# Nanobody mutations at an arginine-rich site on the ATP synthase epsilon chain

Arginine is the signature residue of this site on the target, the ATP synthase epsilon chain from Eubacteriales. It recurs along the helices, next to loops that carry proline and aspartate. The binder is a 123-residue nanobody, numbered sequentially rather than by an antibody scheme. All structures and binding effects here are computed, not measured in a laboratory.

Target sequence: MSNTFTVNIISPGKEPFIAEVESLTTVLEDGEIEFQADHAAIIVSTIPTTTIIKSGEKRENFFTSSGIIYFKDNVLKFCCDAFERSSEIDVIRAENSKKRAEERIKKAVNIDIERAKRSLARANARLNTSNK

Starting nanobody: QVQLVESGGGLVQAGGSLRLSCAASGRTFSINAMAWFRQAPGKEREFVAAVNWGGRTDYADSVKGRFTISRDNAKNTVFLQMNSLKPEDTAVYYCAAVSGSWDDDDAEDYNYWGQGTQVTVSS

Predicted structure:
Amino acid sequence: MSNTFTVNIISPGKEPFIAEVESLTTVLEDGEIEFQADHAAIIVSTIPTTTIIKSGEKRENFFTSSGIIYFKDNVLKFCCDAFERSSEIDVIRAENSKKRAEERIKKAVNIDIERAKRSLARANARLNTSNK
Amino acid sequence: QVQLVESGGGLVQAGGSLRLSCAASGRTFSINAMAWFRQAPGKEREFVAAVNWGGRTDYADSVKGRFTISRDNAKNTVFLQMNSLKPEDTAVYYCAAVSGSWDDDDAEDYNYWGQGTQVTVSS
């Protein structure tokens, strides 16, 4: 009997990713979490990160933005603002977004630093995911 | 490919209200998010509010509780209800849209822009 569960990653305007997987690892505000088959029912919020999906010897890395995971009845629904396979990431755009966010943070005047830090977190997560 | 047209701007006294509209036309079926930005003279364009295809909203701290963004997907129209207006809300308000999966609230990440509508709040 395989120890698998259904993963359904959904974002606006994009075809869902649906697969039977053995594990999904992602990051919440308070730390890393790993889901496996028959995990207890839970609803959690995620932050931008590399989400790691494993099935057999295969490992797939996704950039996932802020979102919500709902796990129930051996089905994980991951509703996020955006997700991208490592191969789909626009590295040049992510690098430019990182540079703009860093420049705003360095200026320190007349900017929303918290918003700039969120943009930086998304850009860094995309760049980190694209290297995998 | 997508055209955005703002309306509803004007002159209003402090404490008053305005409702901005932005109608999208063209190849609108894949628009992922729509947003409002504003630019006052001598300042950088700043984020005001956004709504994505799923209805999730985000607001700049300076407008939370006073402004409400909403979207009519059937008409491809986004609205900005602006209540309790202050003189510092005076700016040109721009509608913006993005297609694809990019979720950044950075102005550089939006593909489509309207021409802007002036909002002036007198004291």

In the starting model, the binder's acidic CDR3 forms salt bridges with target R93, R100, R104, R115 and R122. Binder N32 (CDR1) and W53 (CDR2) rest against target P12. Each variant is built on the running best and compared with it.

## R56S and W102P

Binder R56 in CDR2 forms a salt bridge with target D81, while W102 in CDR3 lies against target R93, A94 and R126. Replacing both is predicted to weaken binding, so the starting design remains the running best. The variant cannot be placed reliably. Losing either the charge pair or the large ring could be responsible.

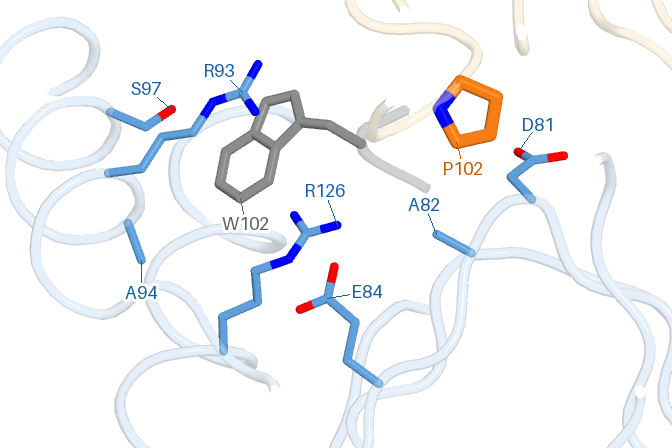
W102P overlaid on the earlier pose near target R93, A94 and R126, with the old side chain gray, the new one orange and target residues blue. Dashes in these pictures mark polar contacts in a single prediction; the text counts only contacts that most of the models share.

## S101Y and D109N

In CDR3, S101 hydrogen-bonds to target E84, and D109 forms salt bridges with target R93 and R100. Predicted affinity rises, and this variant becomes the running best.

Y101 lies against target D81, A82 and R122, and its backbone hydrogen-bonds to R126. N109 keeps a backbone hydrogen bond to target R93 and trades the salt bridges for hydrogen bonds to S97 and R100. Binder D105 also gains a salt bridge with target R104. The added aromatic surface may help, but neither mutation is tested alone.

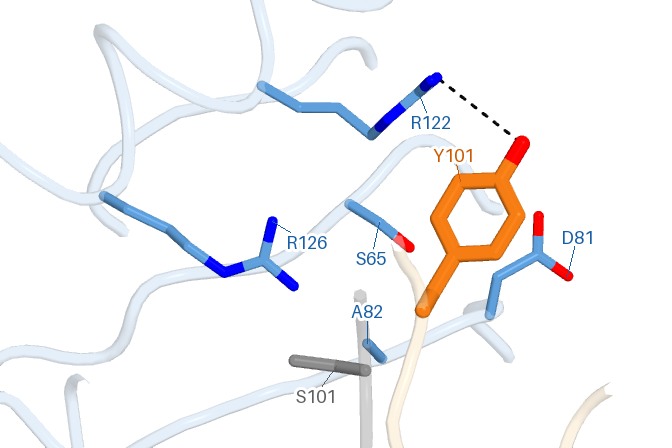
S101Y near target D81, A82, R122 and R126, with the old binder overlaid on the new pose.

## F29Y and Y101F

F29 in CDR1 has no consistent target contact, whereas Y101 lies against target D81, A82 and R122. The variant scores below the running best and is dropped. Its pose is uncertain. One ring gains a hydroxyl and the other loses one, and the contacts do not show which change matters.

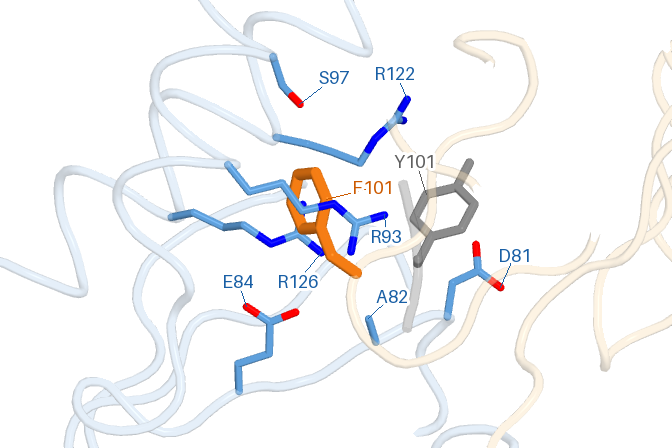
Y101F overlaid on the earlier pose near target D81, A82, R122 and R126.

## N32Q and N109R

Binder N32 only grazes target P12, and N109 hydrogen-bonds to target R93, S97 and R100. Together the mutations are predicted to be severely damaging and are discarded. No dependable pose emerges. An arginine at 109 would plausibly be repelled by the target's arginines, although the longer glutamine at 32 may also contribute.

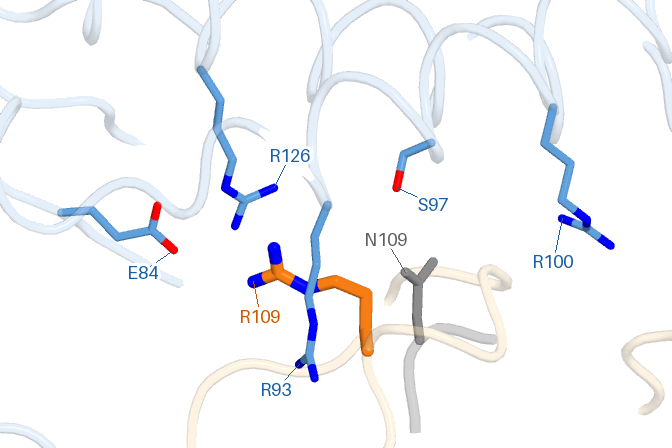
N109R with target R93, S97 and R100.

## N32L and E108Y

Here the residues replaced are N32, at the edge of target P12, and E108 in CDR3, which rests on target R100. Predicted affinity falls sharply, leaving the running best unchanged. The model finds no convincing placement. Removing a polar amide or an acid beside an arginine could each be costly.

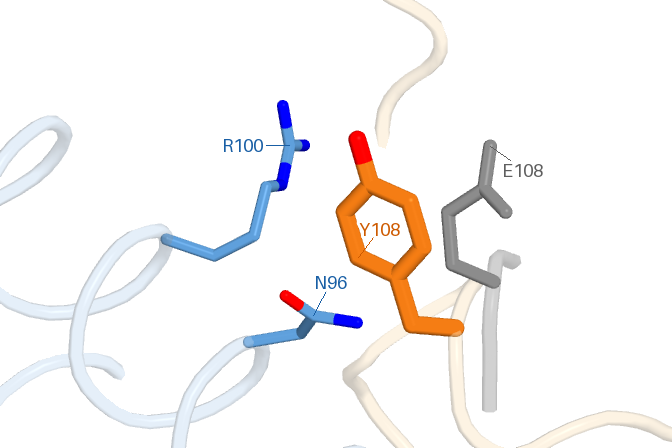
E108Y with target N96 and R100.

## W102E

Binder W102 lies against target R93, A94, S97 and R126. This single mutation is predicted to strengthen binding greatly and is carried forward.

The pose shifts. E102 sits against target S65, D81, A82 and R122 and forms salt bridges with R122 and R126. Binder Y101 leaves target D81 and A82 and loses its backbone hydrogen bond, settling against R93 and R126. Binder D104 gains a hydrogen bond to target S119. The likely reason for the gain is that glutamate pairs with the arginines while tyrosine takes over surface vacated by tryptophan.

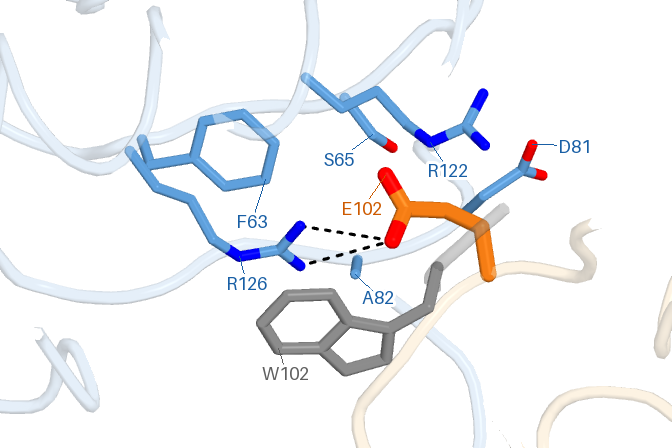
W102E near target S65, D81, A82, R122 and R126, with the old binder overlaid on the new pose.

## F29I and N32W

Binder F29 now brushes target G13, while N32 rests on P12 and hydrogen-bonds to the D81 backbone. The pair is predicted to destabilize the complex and is not kept. Neither new residue holds a consistent contact, although binder I31 meets target P12 and framework F47 meets R115. Tryptophan may be too bulky to replace asparagine's hydrogen bond, but its effect is not isolated.

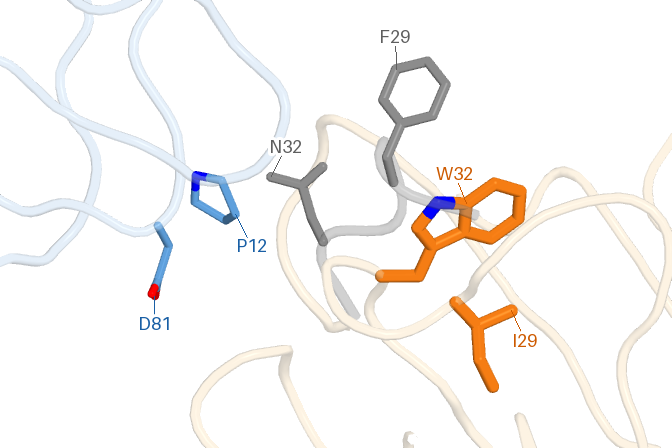
N32W and F29I with target P12 and D81.

## G100D and N111D

In CDR3, G100 lightly contacts target A82, E84 and R126, and N111 grazes target R93. The variant scores above the running best and replaces it.

D111 forms a salt bridge with target R93, whereas D100 stays peripheral, now also brushing R93. Binder N52 comes to rest on target P12. The new charge pair is the most plausible explanation, though either aspartate could contribute.

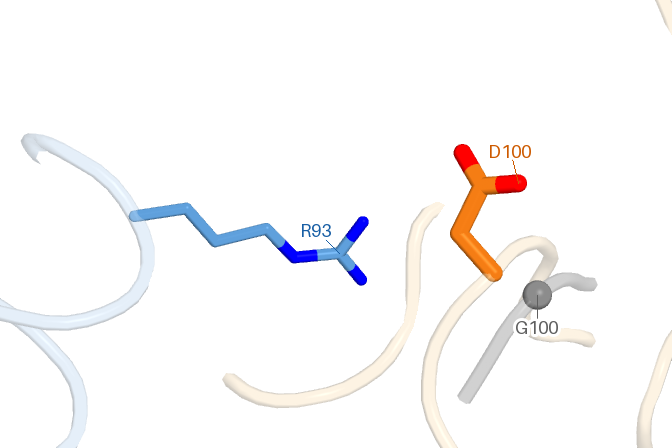
G100D with target R93.

## S30T and N32E

In CDR1, S30 skims target G13, and N32 hydrogen-bonds to the backbone of target P12 and D81. These mutations are predicted to weaken binding greatly, and the running best stands. The resulting pose is unreliable. Glutamate lacks asparagine's hydrogen-bond donor and would bring negative charge near target D81, but a cost from T30 cannot be excluded.

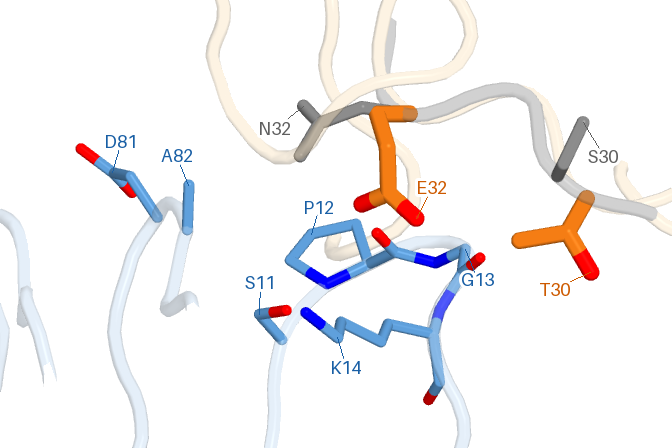
N32E and S30T overlaid on the earlier pose near target P12, G13 and D81.

## Y101E and D103A

Binder Y101 lies against target R93 and R126 and hydrogen-bonds to the A94 backbone. D103 has only marginal contact with target R122. Predicted affinity falls steeply, and the variant is set aside.

E101 forms salt bridges with target R122 and R126, while A103 remains marginal. Binder E102 loses its bridge to R126, and binder N32 and N52 lose contacts with target P12. The adjacent glutamates may compete for the same arginines, leaving the tyrosine's packing unreplaced.

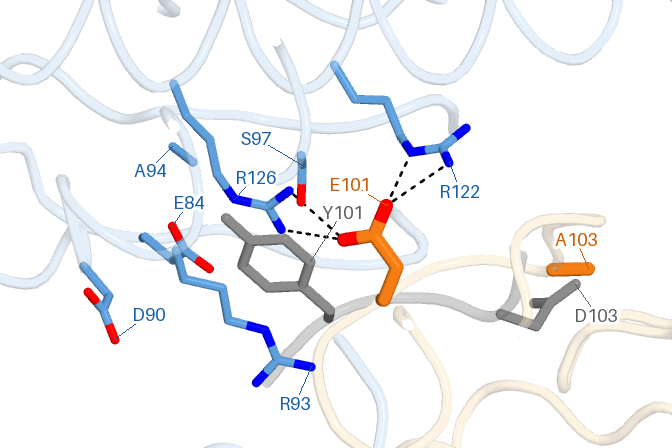
Y101E and D103A with target R93, A94, R122 and R126.

## R56H and E102D

Binder R56 pairs with target D81, and E102 with target R122 and R126. The variant scores far below the running best and is discarded.

H56 retains only a faint contact with D81, and D102 bridges to R122 but not R126. Binder Y101 also loses its hydrogen bond to target A94. Aspartate appears too short to span both arginines, although the lost bridge at 56 may matter as well.

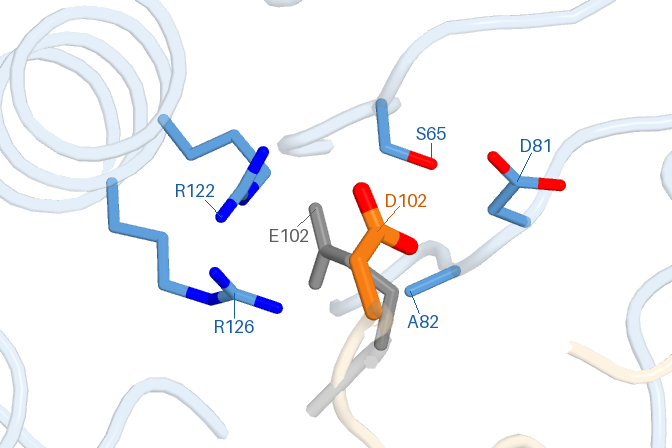
E102D with target D81, R122 and R126.

## Y101V and D105P

Y101 rests on target R93 and R126, while D105 in CDR3 forms salt bridges with target R104 and R115. This combination is predicted to destabilize the complex severely and is not retained. No trustworthy pose is obtained. Valine offers less surface than tyrosine, and proline removes a charge while constraining the loop, so either could be responsible.

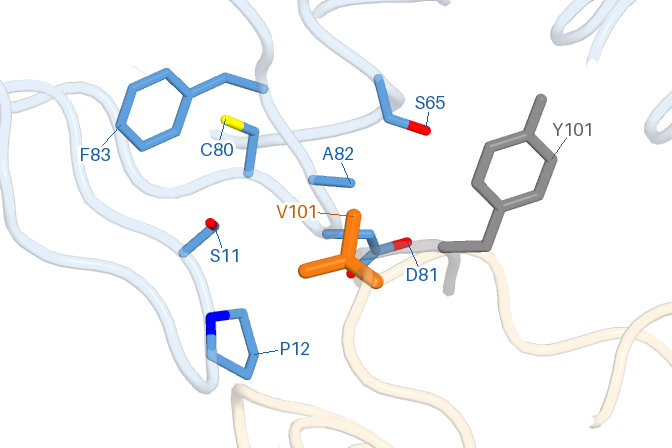
Y101V overlaid on the earlier pose near target P12, D81 and A82.

## S99D and E102R

S99 in CDR3 has no consistent target contact, whereas E102 bridges target R122 and R126. Predicted affinity falls markedly, so the running best is kept. D99 likewise holds no contact, and R102 rests only on target A82. Binder N32, Y101 and D104 lose hydrogen bonds. Charge reversal beside the target arginines is the likely cause.

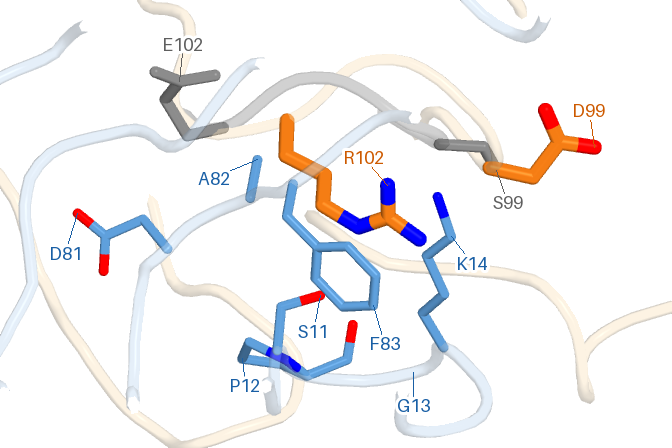
E102R and S99D with target P12, D81 and A82.

## E102P

This variant changes only binder E102, the partner of target R122 and R126. It is predicted to be highly damaging and is dropped. P102 rests on target A82 without salt bridges, and binder N32 loses its hydrogen bonds to the target loops. This isolates the importance of position 102, though lost charge and proline's rigidity may both play a part.

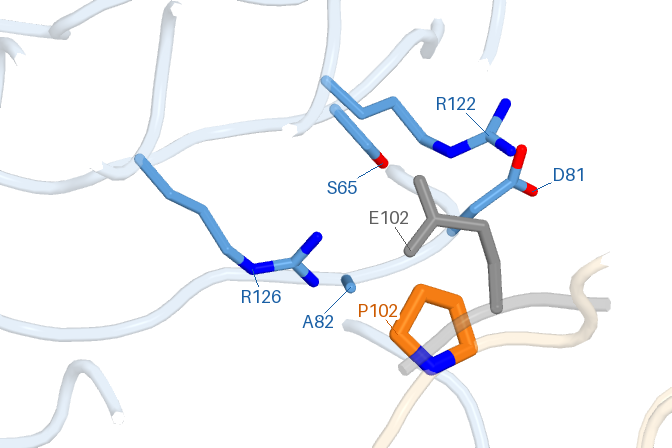
E102P with target A82, R122 and R126.

## D100L and E102P

Binder D100 lightly contacts target A82, E84, R93 and R126, while E102 bridges R122 and R126. The variant scores well below the running best, which stays in place. L100 only brushes target E84 and R126, and P102 lies against D81 and A82. Binder D103 comes close to the like-charged target D81. Because E102P alone is predicted to be highly damaging, this shows only that leucine does not rescue it.

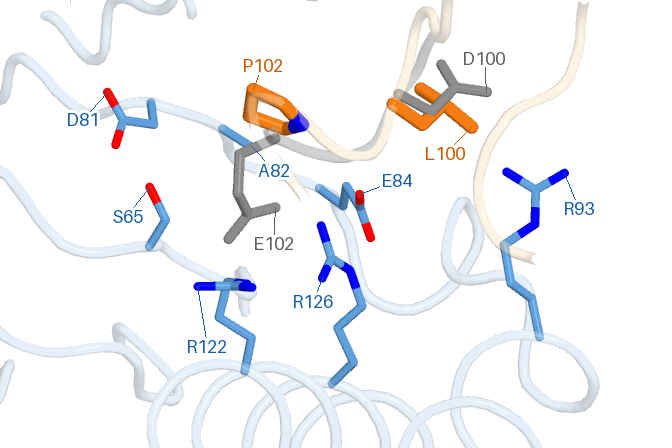
E102P and D100L with target D81, A82, E84, R122 and R126.

## Final design and target preferences

The best design carries G100D, S101Y, W102E, D109N and N111D, all in CDR3. Its interface is modelled with confidence, and its predicted affinity is far above that of the starting nanobody.

Final nanobody: QVQLVESGGGLVQAGGSLRLSCAASGRTFSINAMAWFRQAPGKEREFVAAVNWGGRTDYADSVKGRFTISRDNAKNTVFLQMNSLKPEDTAVYYCAAVSDYEDDDDAENYDYWGQGTQVTVSS

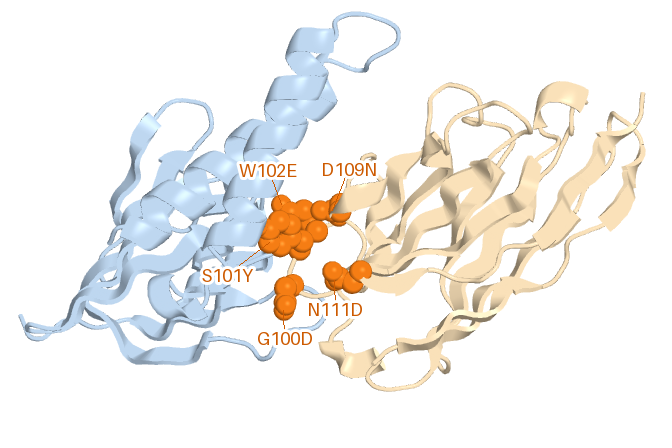
The final complex, with the target pale blue, the binder pale orange and side chains that differ from the start shown as orange spheres.

The predictions favor an acidic CDR3 with well-placed charges. The clearest preference is glutamate at binder position 102, long enough to pair with target R122 and R126. Binder D104 bridges target R104 and R122, D105 bridges R104 and R115, D106 bridges R100, and D111 bridges R93. In CDR2, D58 pairs with target R115. Of these aspartates, D58, D104 and D106 are never varied, so their support comes from modelled contacts alone.

Other positions appear to need different chemistry, although the evidence comes from paired mutations. The models favor tyrosine at 101 against target R93 and R126, and they accommodate neutral asparagine at 109. At the target's loops they favor binder N32 for hydrogen bonds to the backbone, N52 and W53 against P12, and R56 opposite D81.

The predictions argue against proline or arginine at 102, and more tentatively against shortening it to aspartate, placing arginine at 109, or replacing N32, R56 or Y101. Extra negative charge appears most useful where it finds an arginine of its own without displacing a residue that already packs well.